Q: How can a binder grip a surface crowded with arginines, whose side chains have charged tips but greasy stems? The target is a two-component response regulator from Gammaproteobacteria, possibly just one domain, and the binder is a 76-residue minibinder.

Target: MVEEKETISTSQNIEQYRFNGWTLDINSRSLITPEGEENKLPRSEFRALLHFCENPGKIQTREDLLLKMTGRKLKPHDRTVDVTIRRIRKHFEDHPNTPEIIVTIHGEGYRFCSELE

Starting binder: QLRIEDLLYYFAYRFGSNYERYLRYYDYFRRNGLSEELYYYLYNRAEQIEQGEDIDEDFFFDAMDLAIEEHEAAAQ

Predicted structure:
């Protein structure tokens, strides 16, 4: 069996993010379960989750997330970010034994709390 | 200067046969003092749809359900 090289350095052509057995595949815009089931993500869900993976551990404001997801400014009563995060969380919550991956930071926004592999 | 009822009709017409469900959201938000929130949500979403954003009807229902859940949690 051919093993991967000992040194896996940062690549400028990242094709996947892996965390808690899940995989975000950038080229197919899909979230892959630990069992290998591929689920293509709607554009906003993909963009939000990609942004979280690019900035692990950092608090993302609703304004920043909305800009990343759609390119528009946050307006009063806009629930786009909150609904999108709820839909992303549902992918993980429908799978047993998945720890909380995106946490709500009340009054500030959301944070990606998984360790990337 | 749109009325909230005009926005509700727009969504029901645009997305088809779920008019009764839209009326239930309207009734809930009106009775609970949330008409301004519903108005701006509907207005912003209509604007986004007219600009070509691909927003399905389930996304709309999820947003309204989330608002109801938050209101009910705060009212405890």
């Amino acid at each position: 069996m051919v093993e991967e090289k000992e040194t896996i350095s940062t690549s400028q052509n990242i094709e996947q993010y892996r965390f808690n057995g899940w995989t975000l595949d950038i080229n197919s815009r899909s979230l892959i379960t630990p069992e290998g089931e591929e689920n293509k993500l709607p554009r906003s869900e993909f963009r939000a989750l990609l942004h979280f993976c690019e900035n692990p551990g950092k608090i993302q404001t609703r304004e920043d997330l909305l800009l990343k997801m759609t390119g528009r400014k946050l307006k009063p009563h806009d629930r786009t970010v909150d609904v999108t995060i709820r839909r992303i969380r549902k992918h993980f919550e429908d799978h047993p034994n998945t720890p909380e991956i995106i946490v709500t930071i009340h009054g500030e926004g959301y944070r990606f709390c998984s360790e990337l592999e | 200067q749109l009325r909230i009822e005009d926005l509700l009709y727009y969504f029901a017409y645009r997305f088809g046969s779920n008019y009764e469900r839209y009326l239930r959201y309207y009734d809930y938000f009106r009775r609970n003092g949330l008409s301004e929130e519903l108005y701006y949500y509907l207005y912003n979403r209509a604007e986004q749809i007219e600009q070509g954003e691909d927003i399905d009807e389930d996304f709309f229902f999820d947003a309204m359900d989330l608002a109801i859940e938050e209101h009910e949690a705060a009212a405890q």

A: The binder's third and fourth helices and their connecting loop face a target loop bearing Arg72, Lys75, His77 and Arg79, and a target helix bearing Thr80, Asp82, Val83, Arg86 and Arg87. All structures and binding effects here are computed, not measured.

Q: Does mutating the binder with Arg45→Phe + Asp62→Glu sacrifice binding strength?

A: No, predicted strength improves greatly, and this mutant becomes the current lead. Phe45 gives up a hydrogen bond to target Thr80 but removes a positive charge beside target Arg72. The longer Glu62 keeps the salt bridge to target Arg87 and adds packing against it and Val83. Binder Tyr41 also engages target His77 and Arg79, though binder Glu37 loses its bridge to the latter. Either mutation could drive the gain.

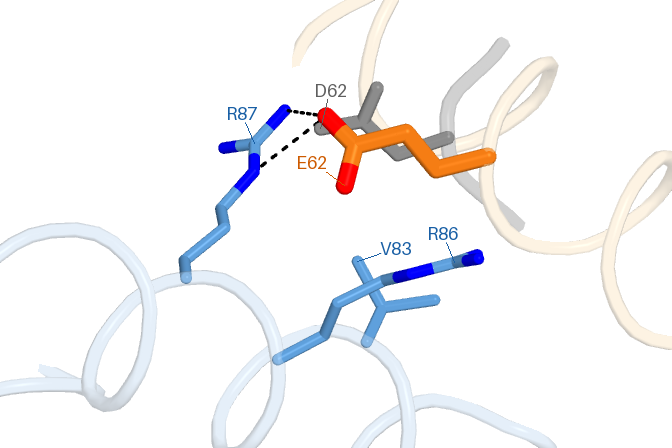
Asp62→Glu beside target Val83, Arg86 and Arg87, with the old side chain gray, the new one orange and target residues blue. Dashes in these pictures mark polar contacts in a single prediction; only those that persist from model to model count as bonds in the text.

Q: Is the effect of Glu47→His + Phe59→Thr on affinity positive, negative, or null?

A: Negative, by prediction. His47 loses the salt bridge to target Lys75. Phe59 lies across target Thr80, Val83 and Arg87, whereas threonine packs only against Val83, and its new hydrogen bond to Arg87 apparently cannot cover the losses.

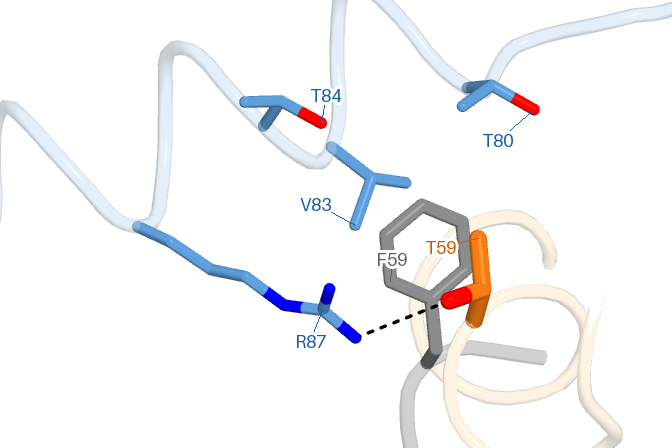
Phe59→Thr beside target Thr80, Val83, Thr84 and Arg87.

Q: Would Gly52→Leu + Glu62→Trp make the binder better?

A: Probably not; predicted binding is far worse, with no reliable placement on the target. Tryptophan removes the acid that pairs with target Arg87, and leucine may strain the binder's loop, but both explanations are inferences.

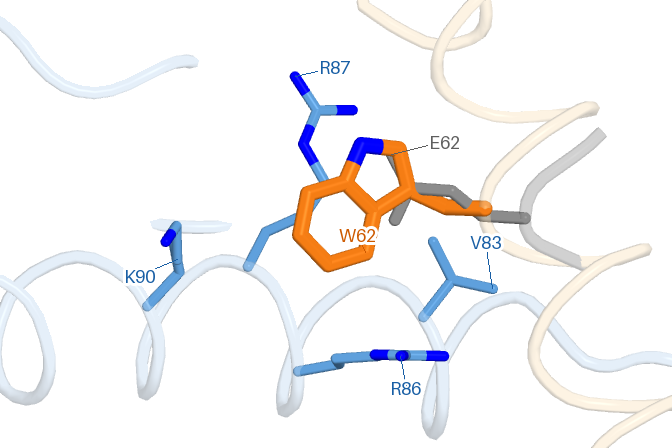
Glu62→Trp beside target Val83, Arg86, Arg87 and Lys90.

Q: True or false: Gln48→His + Asp54→Met weakens binding.

A: True, it is predicted to become much weaker. His48 still lies against target Arg72 and adds a hydrogen bond to it. Met54 drops a faint contact with target Pro42 and Arg43, and binder Asn44 loses its hydrogen bond to the target's His77 backbone. These changes hardly explain so large a decline.

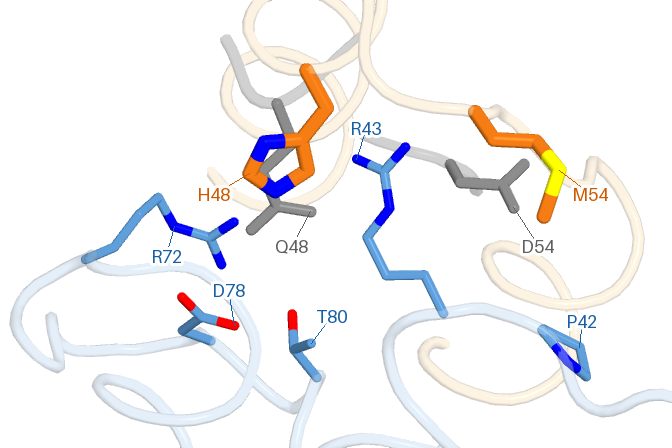
Gln48→His + Asp54→Met with target Pro42, Arg43, Arg72, Asp78 and Thr80.

Q: I'm curious whether Glu47→Gln + Glu53→Met + Glu62→Asp + Leu66→Met holds the target more firmly than the current lead does.

A: No, less firmly in the model. The neutral residues at 47 and 53 lose salt bridges to target Lys75 and Arg72. Asp62 bridges to target Lys90 as well as Arg87 but leaves Val83, while Met66 adds contact with target Arg79. The losses seem to outweigh the additions.

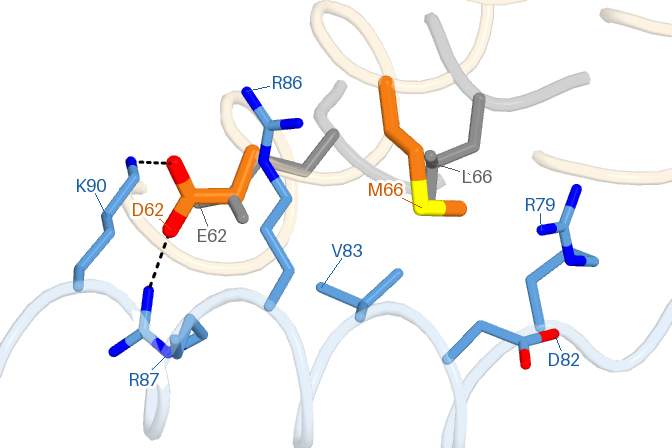
Leu66→Met + Glu62→Asp with target Arg79, Asp82, Val83, Arg86, Arg87 and Lys90.

Q: Does Glu37→Leu + Leu66→Val cost binding strength?

A: Yes, predicted strength falls. Leu37 rests on target His77 as the glutamate does. Leu66, however, covers target Asp82, Val83 and Arg86, and valine reaches only Arg86, suggesting that it is too short.

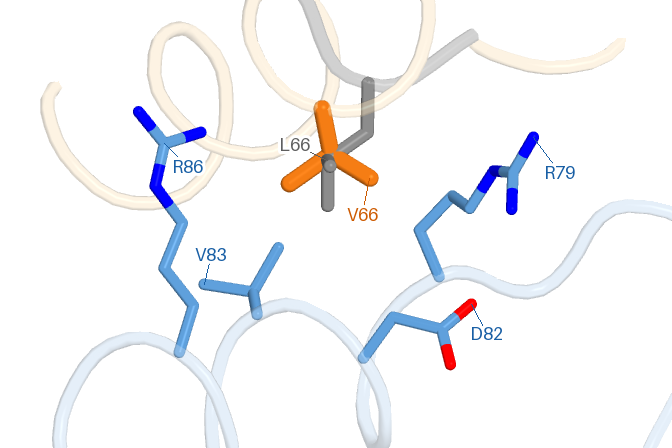
Leu66→Val beside target Arg79, Asp82, Val83 and Arg86.

Q: Is Phe45→Arg + Phe59→Tyr positive, negative, or null for affinity?

A: Strongly negative in the prediction, which yields no trustworthy complex. Arg45 may restore repulsion with target Arg72, and tyrosine's hydroxyl may fit poorly where Phe59 packs. Their effects cannot be separated.

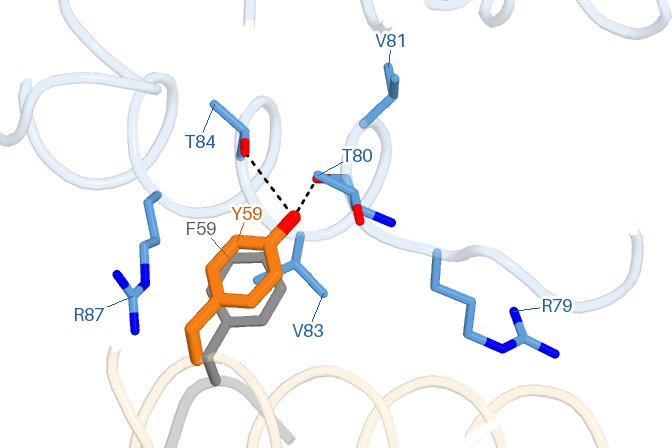
Phe59→Tyr with nearby target residues, including Thr80, Val83 and Arg87.

Q: Would Tyr41→Asp + Leu66→Ile improve the binder?

A: Probably not; modelled binding looks worse. Asp41 forms a salt bridge with target Arg79 but loses the ring's contact with target His77. Ile66 keeps leucine's partners, so the missing tyrosine is the likelier cause.

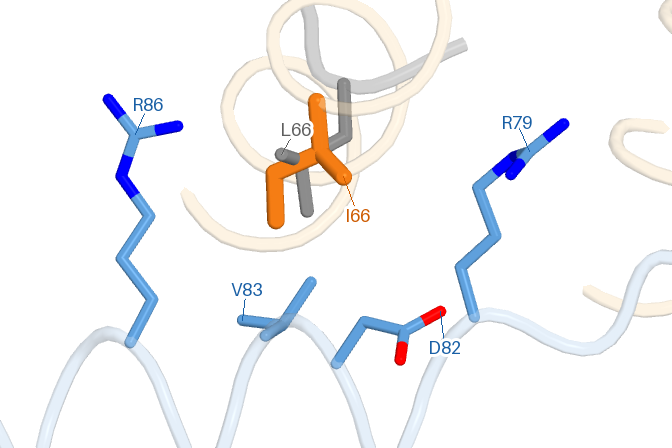
Leu66→Ile beside target Arg79, Asp82, Val83 and Arg86.

Q: True or false: Leu66→Ile + Glu70→Asp makes a weaker binder.

A: False, it is predicted to bind more strongly and becomes the current lead. Here Ile66 reaches target Arg79 in addition to Asp82, Val83 and Arg86. Asp70 keeps the salt bridge to target Arg79, despite approaching the target's like-charged Asp82. Together they may seat the fourth helix more snugly.

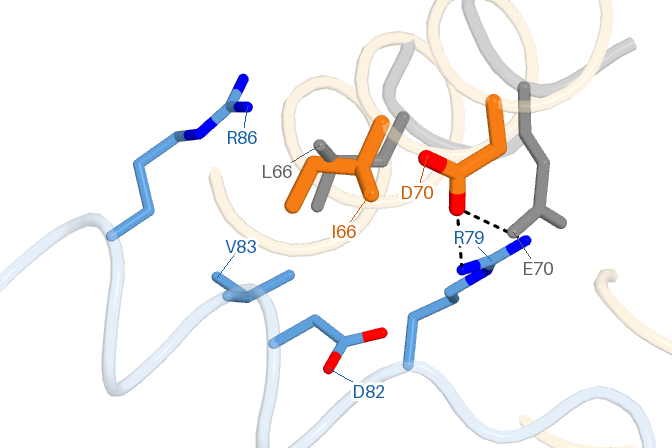
Leu66→Ile + Glu70→Asp with target Arg79, Asp82, Val83 and Arg86.

Q: I wonder whether Glu53→Asp + Ile66→Asp leaves the target more firmly bound than this lead does.

A: No, far less firmly, by prediction. Asp53 still pairs with target Arg72. Asp66 gains salt bridges to target Arg79 and Arg86 but stops packing against Asp82, Val83 and Arg86, and binder Glu69 loses its own bridge to Arg86. Even among arginines, charge seems a poor substitute for nonpolar bulk here.

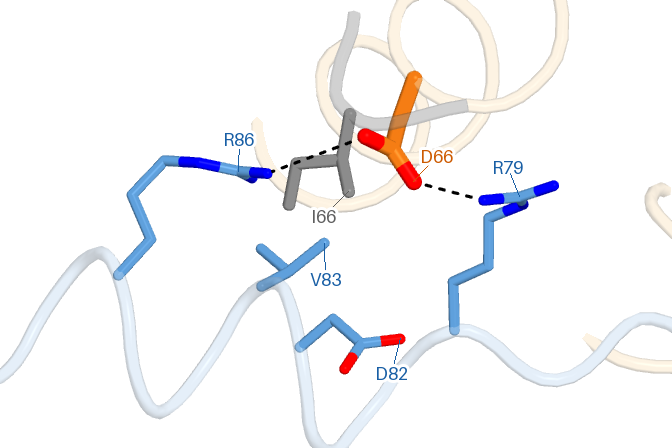
Ile66→Asp beside target Arg79, Asp82, Val83 and Arg86.

Q: Does Gln48→Asn + Glu53→Met + Glu62→Asp + Asp70→Glu sacrifice strength?

A: Yes, the computed loss is large. Met53 trades the salt bridge with target Arg72 for packing, and Asp62 still pairs with target Arg87 but no longer lies against it. Asn48 swaps packing on target Arg72 for hydrogen bonds to it and Thr80, while Glu70 keeps its partners. No single cause is isolated.

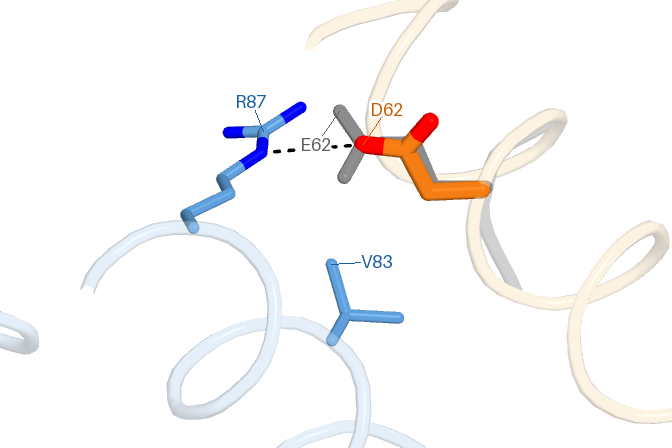
Glu62→Asp beside target Val83 and Arg87.

Q: Is the effect of Tyr40→Ser + Glu53→Leu positive, negative, or null?

A: Negative for predicted affinity. Ser40 still meets target His77, though with less surface to offer than a ring. Leu53 rests against target Arg72 but cannot balance its charge as glutamate does. Either change could matter.

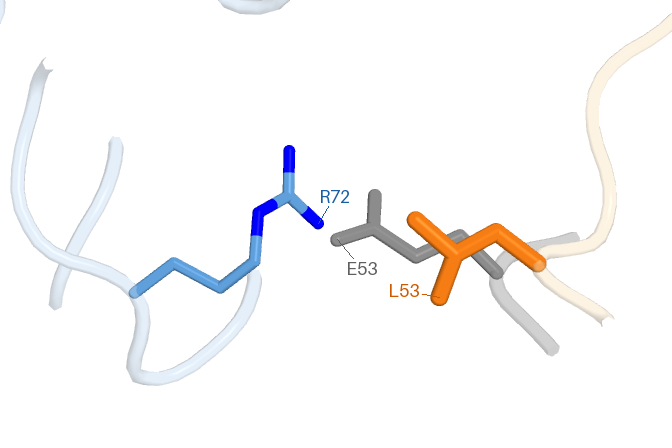
Glu53→Leu beside target Arg72.

Q: Would Tyr40→Leu + Phe59→Glu make a better binder?

A: Probably not; expected binding is much worse. Leu40 retains contact with target His77, but Glu59 keeps only target Val83, losing Thr80 and Arg87 without forming a salt bridge. That patch appears to favor a broad nonpolar face.

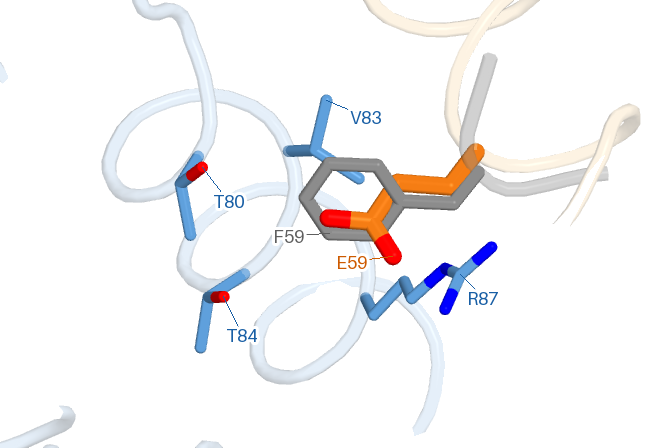
Phe59→Glu beside target Thr80, Val83, Thr84 and Arg87.

Q: True or false: Tyr41→Met + Gln48→Leu weakens the binder's hold.

A: True, the modelled hold weakens. Met41 preserves packing against target His77 and Arg79, and Leu48 against target Arg72. But Tyr41's hydrogen bond to Arg79 disappears, as does binder Asn44's to the His77 backbone. A regained salt bridge from binder Glu37 to Arg79 apparently does not compensate.

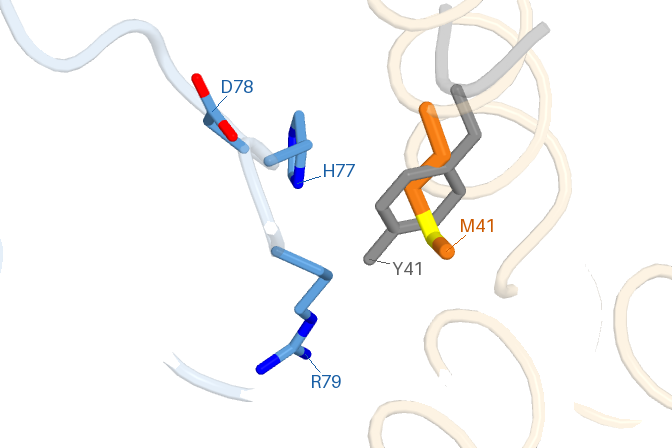
Tyr41→Met beside target His77, Asp78 and Arg79.

Q: I'm curious whether Glu62→Leu + Ala67→Arg grips more firmly than the current lead.

A: No, the predicted grip is far looser. Leu62 touches target Val83 and Arg86 but forfeits the salt bridge to Arg87. Arg67 puts a positive charge near target Arg79, which alanine only grazes. Both plausibly worsen the charge match.

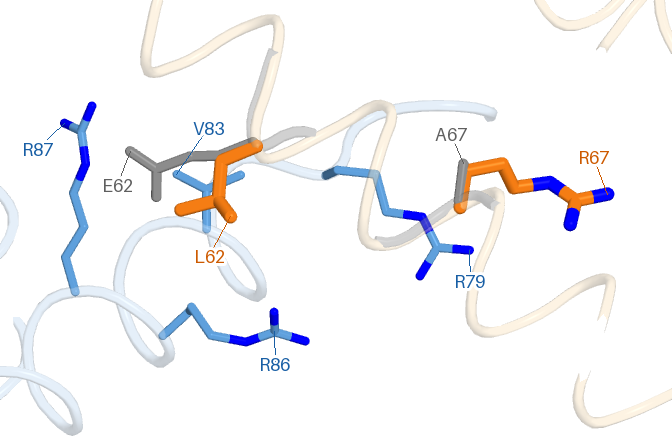
Glu62→Leu + Ala67→Arg with target Arg79, Val83, Arg86 and Arg87.

Q: Does Tyr41→Glu + Glu53→Trp + Ala67→Gln + Asp70→Gln give up binding strength?

A: Yes, predicted strength drops sharply, and the bound arrangement is too uncertain to show new contacts. Removing the acids that pair with target Arg72 and Arg79 may contribute, despite the acid added at binder position 41.

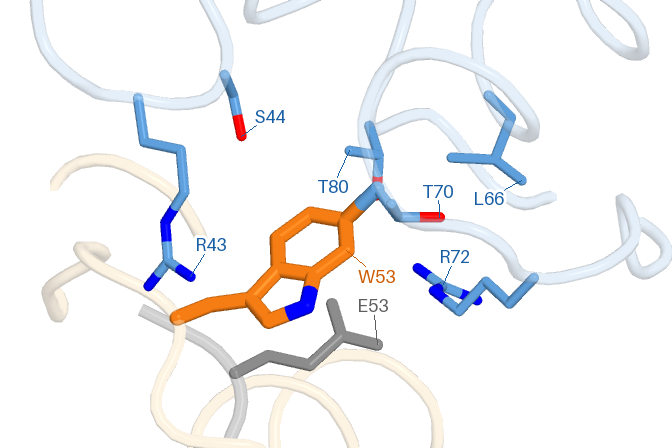
Glu53→Trp with nearby target residues, including Arg43, Thr70, Arg72 and Thr80.

Q: Is Phe59→Trp + Ala67→Arg positive, negative, or null for binding?

A: Strongly negative, as computed. Trp59 keeps target Thr80 and Val83 but loses Arg87, and binder Gln48 comes away from target Arg72. Arg67, like alanine, only brushes target Arg79 here. The bigger ring may fit badly, though the added positive charge could also hurt.

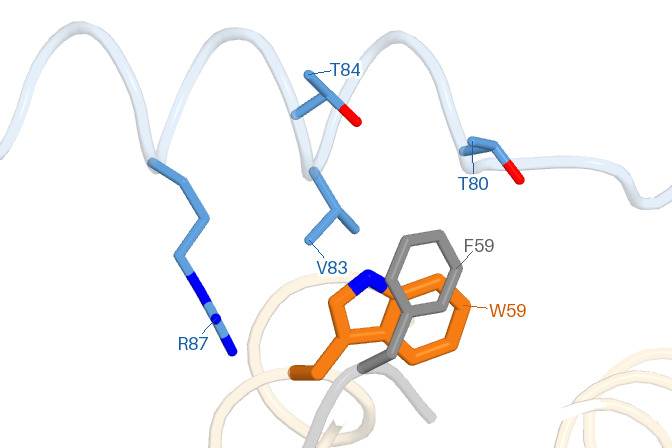
Phe59→Trp beside target Thr80, Val83, Thr84 and Arg87.

Q: Would Glu37→Leu + Glu53→Gln + Phe59→Thr + Glu62→Thr be an improvement?

A: Probably not; it is predicted to bind far worse, with no dependable docking. It removes the acids facing target Arg72 and Arg87 along with the ring over target Val83, and those losses may add up.

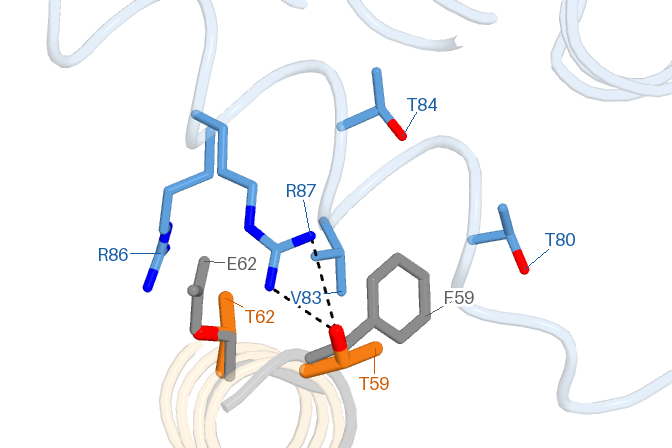
Phe59→Thr + Glu62→Thr with target Thr80, Val83, Thr84, Arg86 and Arg87.

Q: True or false: Tyr26→Ala + Leu38→Phe + Glu50→Leu + Ala63→Gly makes binding weaker.

A: False, predicted binding strengthens, making this mutant the current lead. Binder positions 26, 38 and 50 have no lasting target contact before or after. Ala63 leans on target Arg79, whereas glycine just skims it and Val83. Binder Gln48 gains a hydrogen bond to target Asp78, and binder Glu62 stops packing against target Arg87. The contacts do not clearly explain the gain.

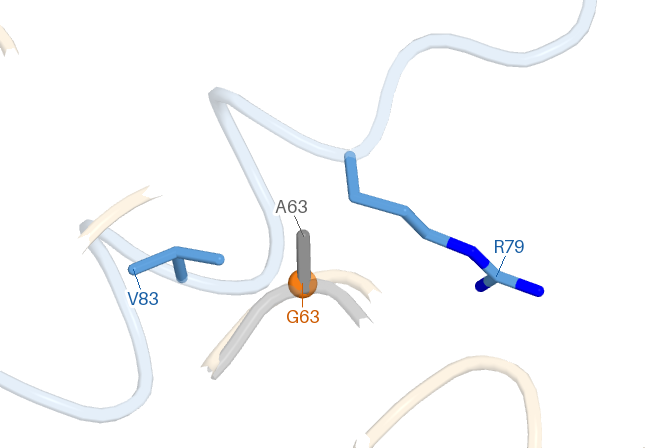
Ala63→Gly beside target Arg79 and Val83.

Q: Which design comes out best overall?

A: That one, with predicted binding far better than the start and a confidently modelled interface. It carries Tyr26→Ala + Leu38→Phe + Arg45→Phe + Glu50→Leu + Asp62→Glu + Ala63→Gly + Leu66→Ile + Glu70→Asp.

Final binder: QLRIEDLLYYFAYRFGSNYERYLRYADYFRRNGLSEEFYYYLYNFAEQILQGEDIDEDFFFEGMDIAIEDHEAAAQ

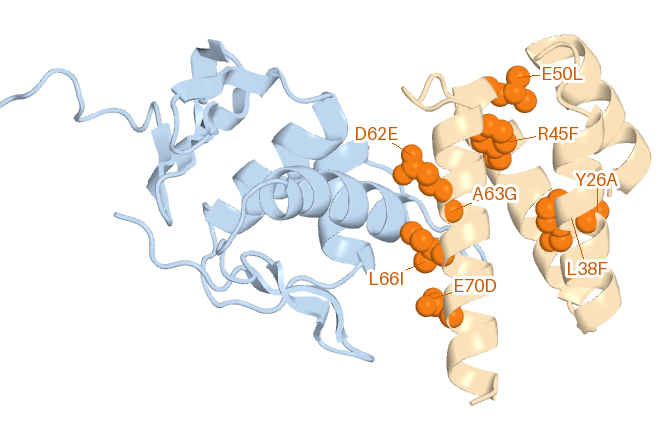
The final complex, with the target pale blue, the binder pale orange and side chains that differ from the start as orange spheres.

Q: What does this target want from a binder?

A: Since the mutations come in groups, each preference is an inference, but the predictions favor a nonpolar center bordered by acids. Binder Phe59 and Ile66 cover the patch around target Val83, with leucine also workable at 66. Around them, binder Glu47 pairs with target Lys75, Glu53 with Arg72, Glu62 with Arg87, Glu69 with Arg86, and Asp70 with Arg79. Along the target loop, the models favor binder Tyr40 and Tyr41 against His77, with hydrogen bonds from binder Tyr41, Asn44 and Gln48.

They disfavor arginine at binder positions 45 and 67, neutral replacements for the acids at 47, 53 and 62, and smaller, larger or more polar substitutes for Phe59. Acids appear to help where they meet a positive charge while leaving the packing intact, so the predictions argue against putting them at binder positions 41, 59 or 66.